Reshaping a nanobody against a DUF6894 family protein

The surface that the binder covered ran along a helical stretch of the target and over the neighbouring strands and loops, mixing hydrophobic side chains with acidic ones. The target was a DUF6894 family protein from Phyllobacteriaceae, possibly one domain of it, and the binder was a 121-residue nanobody. Every structure and outcome here was predicted by computer, and none was checked by experiment.

Target sequence: MPRYFFHIDNGSQAPDPEGTEMSGVDEARAEAISLAGAVLRELDGAFWHQGSPWTMHVTDERNRLLFSLHFGAEVPTGEVTYRPRGGKDD

Starting nanobody: QVQLQESGGGLEQPGGSLRLSCATSGVTSNILALGWYRQAPGKQRELVATFTGDDNPYYADFVEGRFTISRDNAKNTVYLQMNGLRPEDTAVYYCHALKLEPGEASVASYWGQGTQVTVSS

In silico complex, binder last:
Amino acid sequence: MPRYFFHIDNGSQAPDPEGTEMSGVDEARAEAISLAGAVLRELDGAFWHQGSPWTMHVTDERNRLLFSLHFGAEVPTGEVTYRPRGGKDD
Amino acid sequence: QVQLQESGGGLEQPGGSLRLSCATSGVTSNILALGWYRQAPGKQRELVATFTGDDNPYYADFVEGRFTISRDNAKNTVYLQMNGLRPEDTAVYYCHALKLEPGEASVASYWGQGTQVTVSS
């Protein structure tokens, strides 16, 4: 079975040296989403820390980058009114 | 493999200070967060302070600058210096690590046994 590696960088590197065997890239994508969700839940309020956005890089056993997930938060610097799709703002 | 053992809790007066220690092992790689939670009777466990990257600690709002998290890598120990203690800080304090589990594509939380902090009213 192919082997996939799930490397995380959230201001500190957490490489995946062992990897996990999976049936193919579709399963690796599903697992990446599941893992990202678990990490976000376990970070709790600490996710809002002003630091580097976190990133997951998923590779195959030849270290080829298959895809990346990026997750971060942005806080507006002034008052910004959210308008649904199609709205106009001055 | 990950082991966390807290110490330094006790009874203190309001305005007093305590320093909690957490002896760690197995926390040198794939650690996404390392820090402190607390749980008061009848309440849910809540985050107090944690490292989530290189020397960039997060503090919960209720800390209000009174607590400081630090680590000594030579001693494999994480500390929580607690100053200006209040009765509402009374809780069991837990050391916590969030680890990316190699070979399992998963993340796990590890907890110590807890140390009691009591601040008399």

Numbering ran sequentially along each chain, without an antibody scheme. At the start, the binder's CDR1 touched the target's Ile8, Asn10, Pro15 and Val39, and CDR2 reached Asn10 and the stretch from Gly45 to His49. CDR3 lay along the helix from Glu31 to Glu42 and extended to Phe6, Ile8, Glu18 and Thr20. Each candidate added a few swaps to the best design so far and was compared with it.

The first candidate, D54Q + V107Y + S109G, underperformed badly in silico. The binder's Val107 had rested on the target's Ala38 and Val39, and Ser109 had hydrogen-bonded to Glu42. Tyrosine may have been too bulky against the helix, and glycine removed the bonding hydroxyl, but the complex could not be modelled reliably enough to tell.

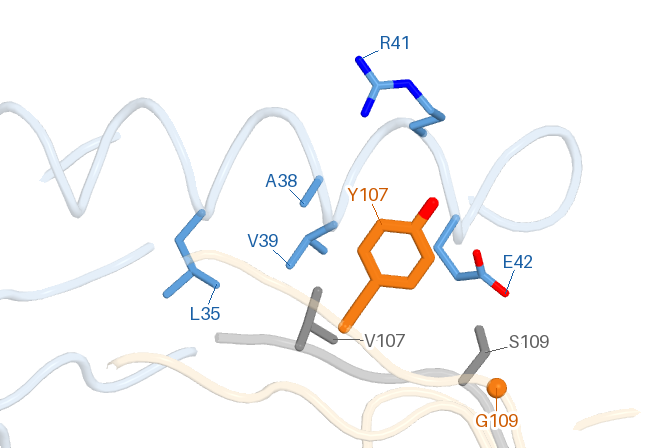
V107Y and S109G near the target's Ala38, Val39 and Glu42, with old side chains gray, new ones orange and target residues blue. Here and below, any dashes link polar atoms that lie close in one sampled model; only those that persist from model to model count as bonds in the text.

With P57L + Y58S, predicted binding was essentially unchanged. The binder's Tyr58 had covered the target's Gly45, Ala46 and His49; serine kept only His49, and Leu57 found no lasting partner. The binder shifted, trading some contacts for others, including a hydrogen bond from its Asn30 to the target's Asp16. The aromatic ring seemed dispensable, but the starting design stayed.

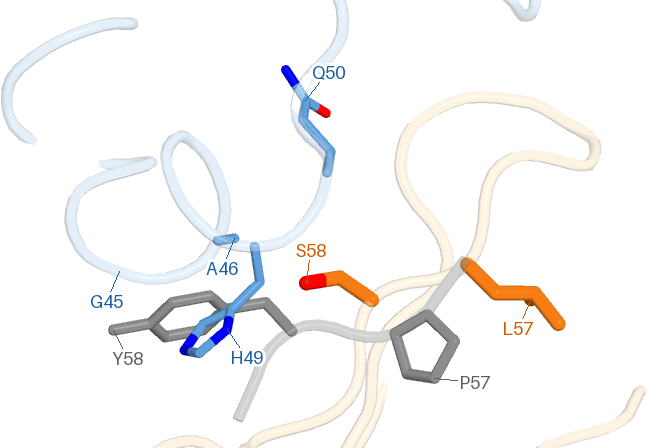
Y58S and P57L beside the target's Gly45, Ala46, His49 and Gln50.

Y58L + L100E had a strongly negative predicted effect and left the binder's placement uncertain. Its Leu100 had sat against the target's Ile8 and Leu35. Since position 58 had just tolerated a change, the likelier culprit was glutamate, whose charge would be costly to bury between hydrophobic side chains.

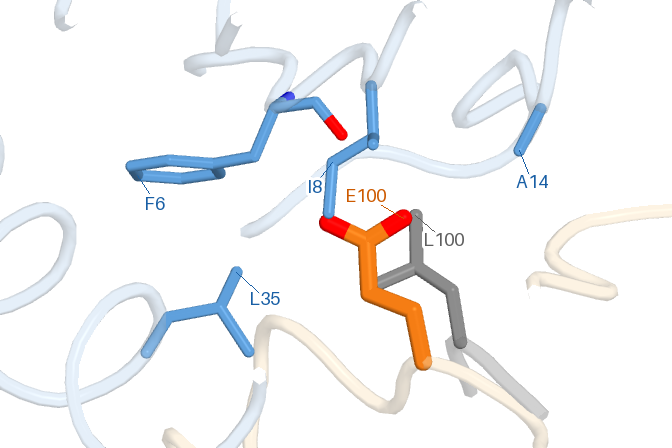
L100E among the target's Phe6, Ile8, Ala14 and Leu35.

For P57Y + Y58H + A105Y, predicted binding was much weaker, and no dependable complex emerged. The binder's small Ala105 had fitted against the target's Phe6 and Glu31, where tyrosine may have lacked room. The two CDR2 swaps near the target's His49 could also have contributed.

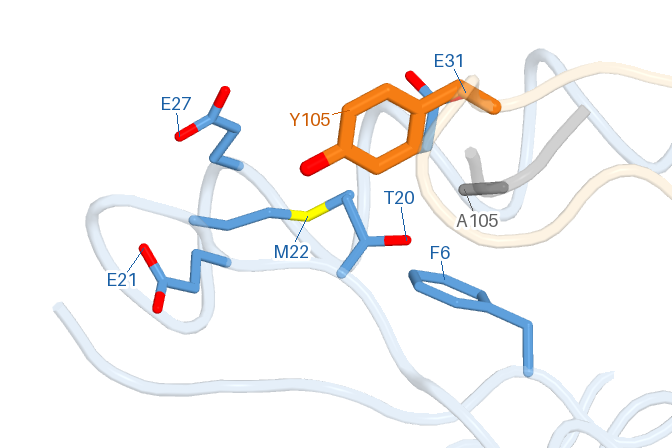
A105Y, laid onto the earlier pose, near the target's Phe6, Met22 and Glu31.

L98F + G103K + A105V fell far behind in silico, with no trustworthy docking. The binder's Leu98 had leaned on the target's Glu42, the backbone of Gly103 had bonded to Thr20, and Ala105 had touched Phe6. All three swaps added bulk, perhaps more than a close-fitting CDR3 could absorb.

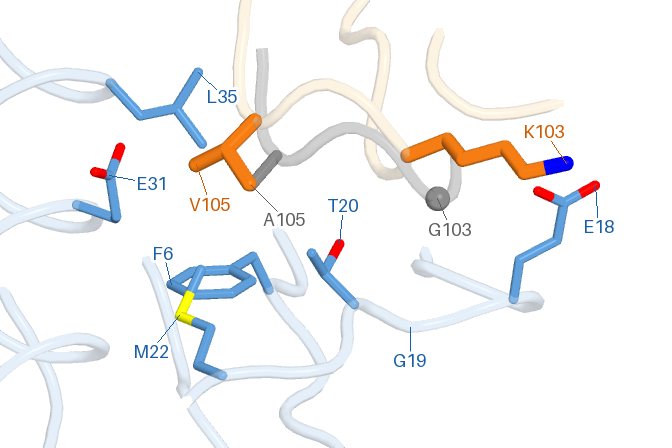
A105V and G103K near the target's Phe6, Thr20 and Glu31.

The predicted effect of A33V + D54T was negative. The binder's Ala33 had only grazed the target's Leu43, as Asp54 had Gly11 and Ser12. These light contacts did not explain the loss, and the new arrangement was too uncertain to interpret.

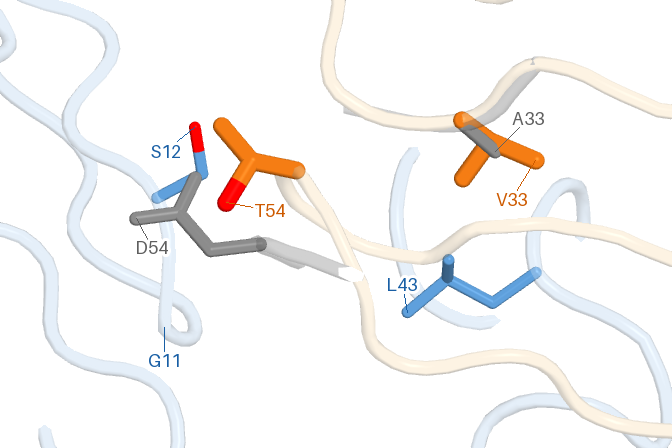
D54T and A33V, laid onto the earlier pose, near the target's Gly11, Ser12 and Leu43.

E104P + A105G underperformed in silico. The binder's Pro104 settled against the target's Thr20, and Gly105 exchanged alanine's packing for a backbone hydrogen bond to Glu31. However, backbone bonds from the binder's Gly103 to Thr20 and from its Leu32 to Asn10 disappeared. Proline's rigid ring may have constrained the loop unfavorably.

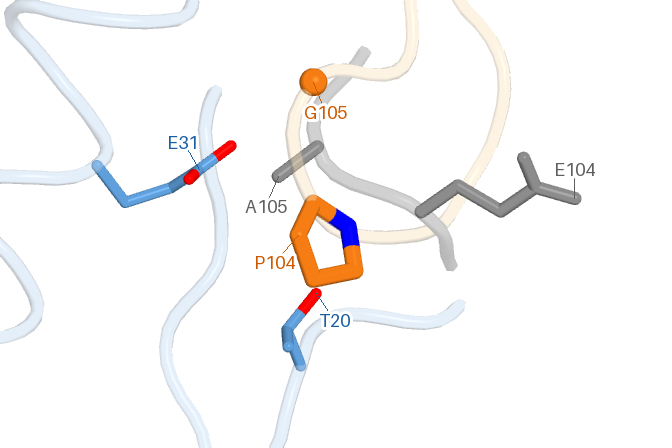
A105G and E104P by the target's Thr20 and Glu31, with the old binder laid onto the new pose.

Predicted binding was weaker with D54L + L100V. The binder's Leu54 gained contact with the target's Ser12, and Val100 still reached Ile8 and Leu35. Nearby, the binder's Pro102 moved from Glu18 to Phe6 and Leu35, while its Ala105 lost Phe6. The shorter valine may have reseated the loop less well, though Leu54 could share the blame.

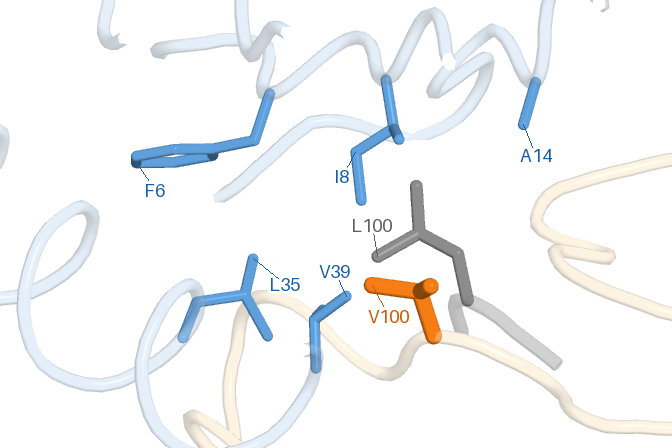
L100V among the target's Phe6, Ile8, Leu35 and Val39.

L98I + E104Y + A105G had a negative predicted effect. The swaps altered the binder's packing against the target's Glu42, Phe6 and Glu31, and put a large ring where Glu104 had skimmed Thr20. Without a reliable model, the cause stayed open.

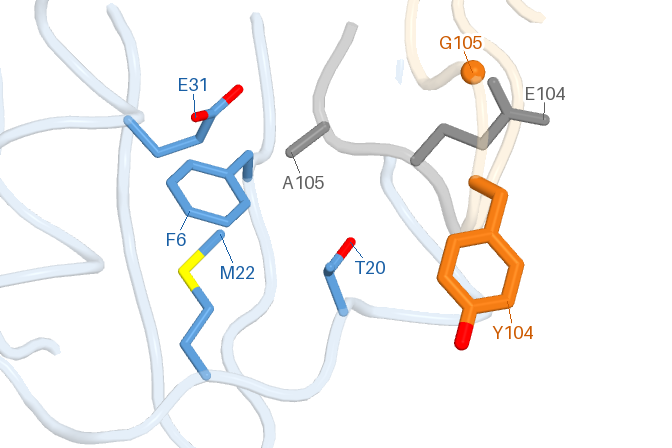
A105G and E104Y, laid onto the earlier pose, near the target's Phe6, Thr20 and Glu31.

T52W + A105G outperformed the starting design in silico. The binder's Thr52 had offered a backbone hydrogen bond to the target's Asn10, whereas tryptophan spread across Asn10, Leu43 and Gln50. Gly105 again bonded to Glu31 through its backbone, and the binder shifted, its Tyr58 leaving Gly45 and Ala46 for Gln50. Because A105G had appeared in two unsuccessful candidates, the broad indole ring was the more plausible source of the gain, though it was never tried alone. Both swaps were carried forward.

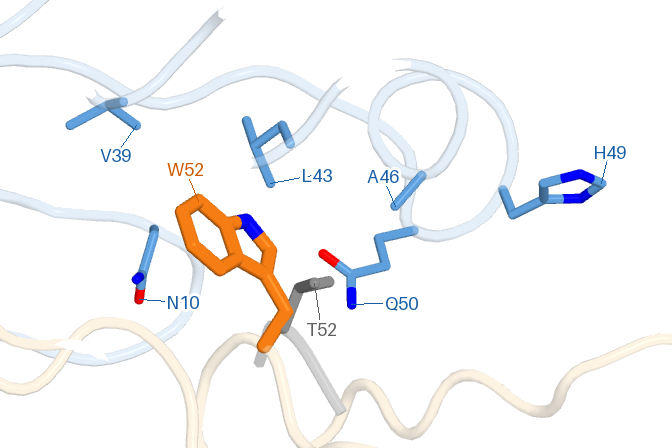
T52W beside the target's Asn10, Val39, Leu43 and Gln50.

Adding D54G + Y58M made predicted binding stronger. The binder's Gly54 merely brushed the target's loop from Ser12 to Ala14, where aspartate had pressed on Ser12, and Met58 kept Gln50 while giving up His49. The binder's Trp52 left Gln50, reached the target's Trp54 and formed a backbone bond to Asn10, while the binder's Asn30 bonded to Asp16. Trimming its neighbours may have let the tryptophan settle better. This became the best design so far.

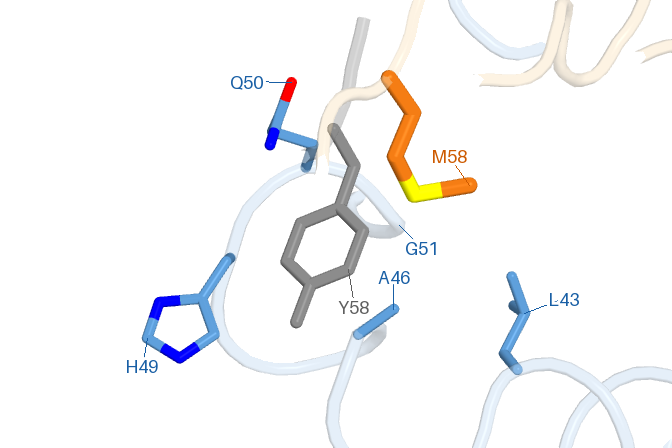
Y58M near the target's Leu43, His49 and Gln50.

W52I + N56S + S106G had a large negative predicted effect. The binder's Ile52 kept the backbone bond to the target's Asn10 and the contact with Leu43, but lost the packing on Asn10, Val39 and Trp54. Ser56 lacked the hydrogen bonds that asparagine had made to Asn10, and Gly106 remained marginal. Shrinking two neighbouring CDR2 side chains probably hollowed out this part of the interface.

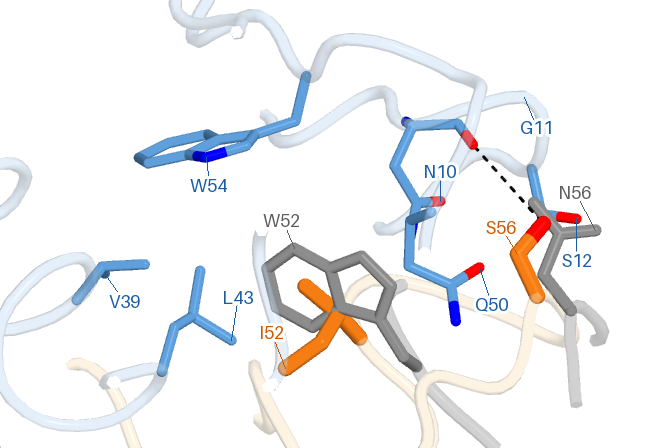
W52I and N56S near the target's Asn10, Val39, Leu43 and Trp54.

Y59F + S109R underperformed the best design so far in silico. The binder's Arg109 formed a salt bridge with the target's Glu42, which serine by then hardly touched. Yet position 59 lost its backbone bond to Gln50, and the binder's Asn56 lost a bond to Asn10. Phenylalanine has the same backbone as tyrosine, so CDR2 had presumably moved, and the charge pair apparently did not compensate.

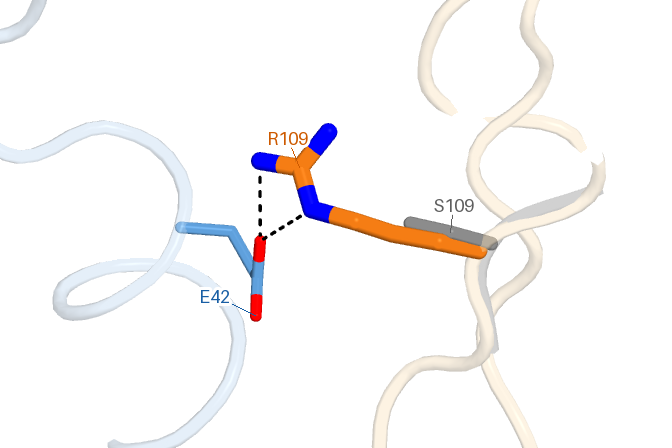
S109R beside the target's Glu42.

The predicted effect of T28I + E101L + S106T was positive, and all three swaps were kept. The contacts did not explain it: the binder's Ile28 had no stable partner, while Leu101 and Thr106, like their predecessors, only skirted the target's helix around Leu35. Removing a negative charge near the target's Glu31 may have helped, but that remained a guess.

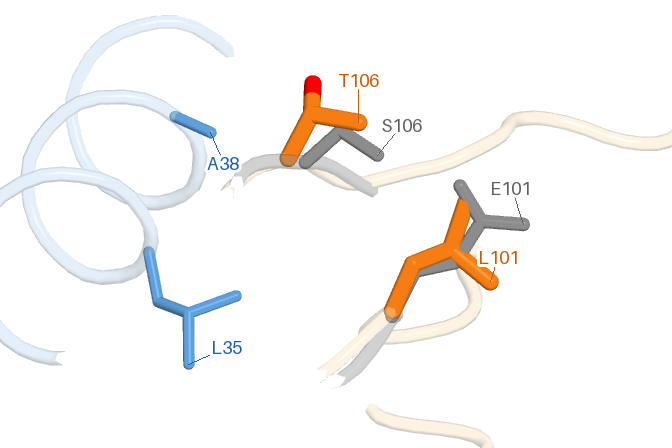
E101L and S106T near the target's Leu35 and Ala38.

With Y59L + L100K + G103A, predicted binding was far weaker, and the binder could not be placed with confidence. Its Tyr59 and Gly103 had made backbone bonds to the target's Gln50 and Glu31, and Leu100 had covered Ile8 and Leu35. Lysine probably suited that hydrophobic patch no better than glutamate had, although the other swaps could also have hurt.

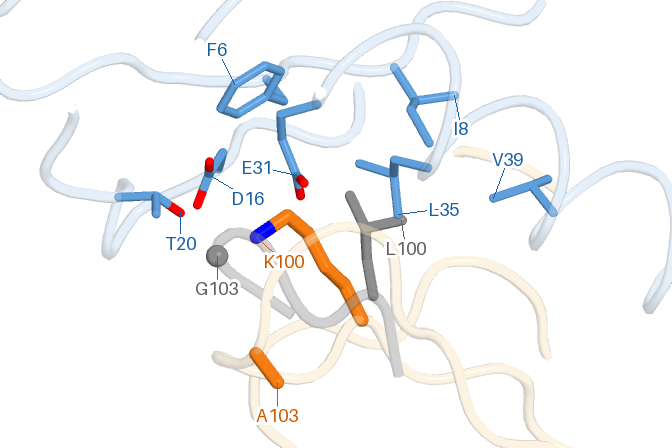
L100K and G103A near the target's Phe6, Ile8, Glu31 and Leu35.

W52Y + D55T underperformed in silico. The binder's Thr55 preserved the backbone bond to the target's Ser12, and Tyr52 preserved the one to Asn10. Like isoleucine, however, tyrosine packed only against Leu43, giving up Asn10, Val39 and Trp54. A smaller aromatic ring seemed unable to span the site.

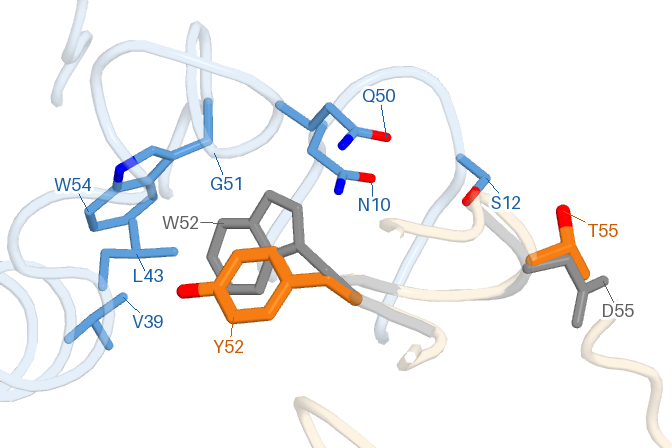
W52Y and D55T near the target's Asn10, Ser12, Leu43 and Trp54.

The best design overall therefore carried T28I + T52W + D54G + Y58M + E101L + A105G + S106T. Its interface was modelled with confidence, and its predicted binding was far stronger than that of the start.

Final nanobody: QVQLQESGGGLEQPGGSLRLSCATSGVISNILALGWYRQAPGKQRELVATFWGGDNPMYADFVEGRFTISRDNAKNTVYLQMNGLRPEDTAVYYCHALKLLPGEGTVASYWGQGTQVTVSS

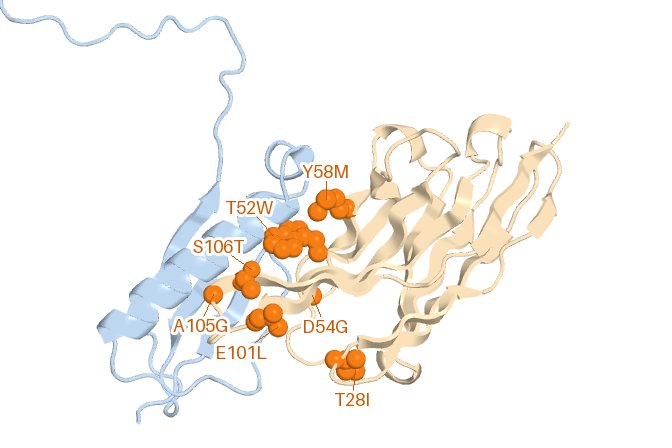
The whole final complex, with the target pale blue, the binder pale orange and side chains that differ from the start as orange spheres.

What did this target want from a binder? The predictions favored two hydrophobic anchors: tryptophan at binder position 52, spanning the target's Asn10, Val39, Leu43 and Trp54, and leucine at 100, covering Ile8 and Leu35. Around the first, they favored glycine at 54, asparagine at 56 bonding to Asn10 and methionine at 58 against Gln50, with the backbones of 55 and 59 holding Ser12 and Gln50. Around the second, the binder's Leu32 met Ile8, Pro102 met Phe6, and Leu98 and Val107 lined the helix near Glu42. Glycines at 103 and 105 suited a turn whose backbone bonded to the target's Glu31, while the binder's polar Ser29 and Asn30 engaged Glu18 and Asp16.

The predictions argued against a smaller side chain at 52, a charged or shorter one at 100, and added bulk at 103 to 105 or at 107. A salt bridge to the target's Glu42 was no guarantee of improvement. Because swaps always came in groups, these were preferences inferred from combinations, and they pointed toward well-filled hydrophobic patches with small residues wherever the binder's backbone approached the target closely.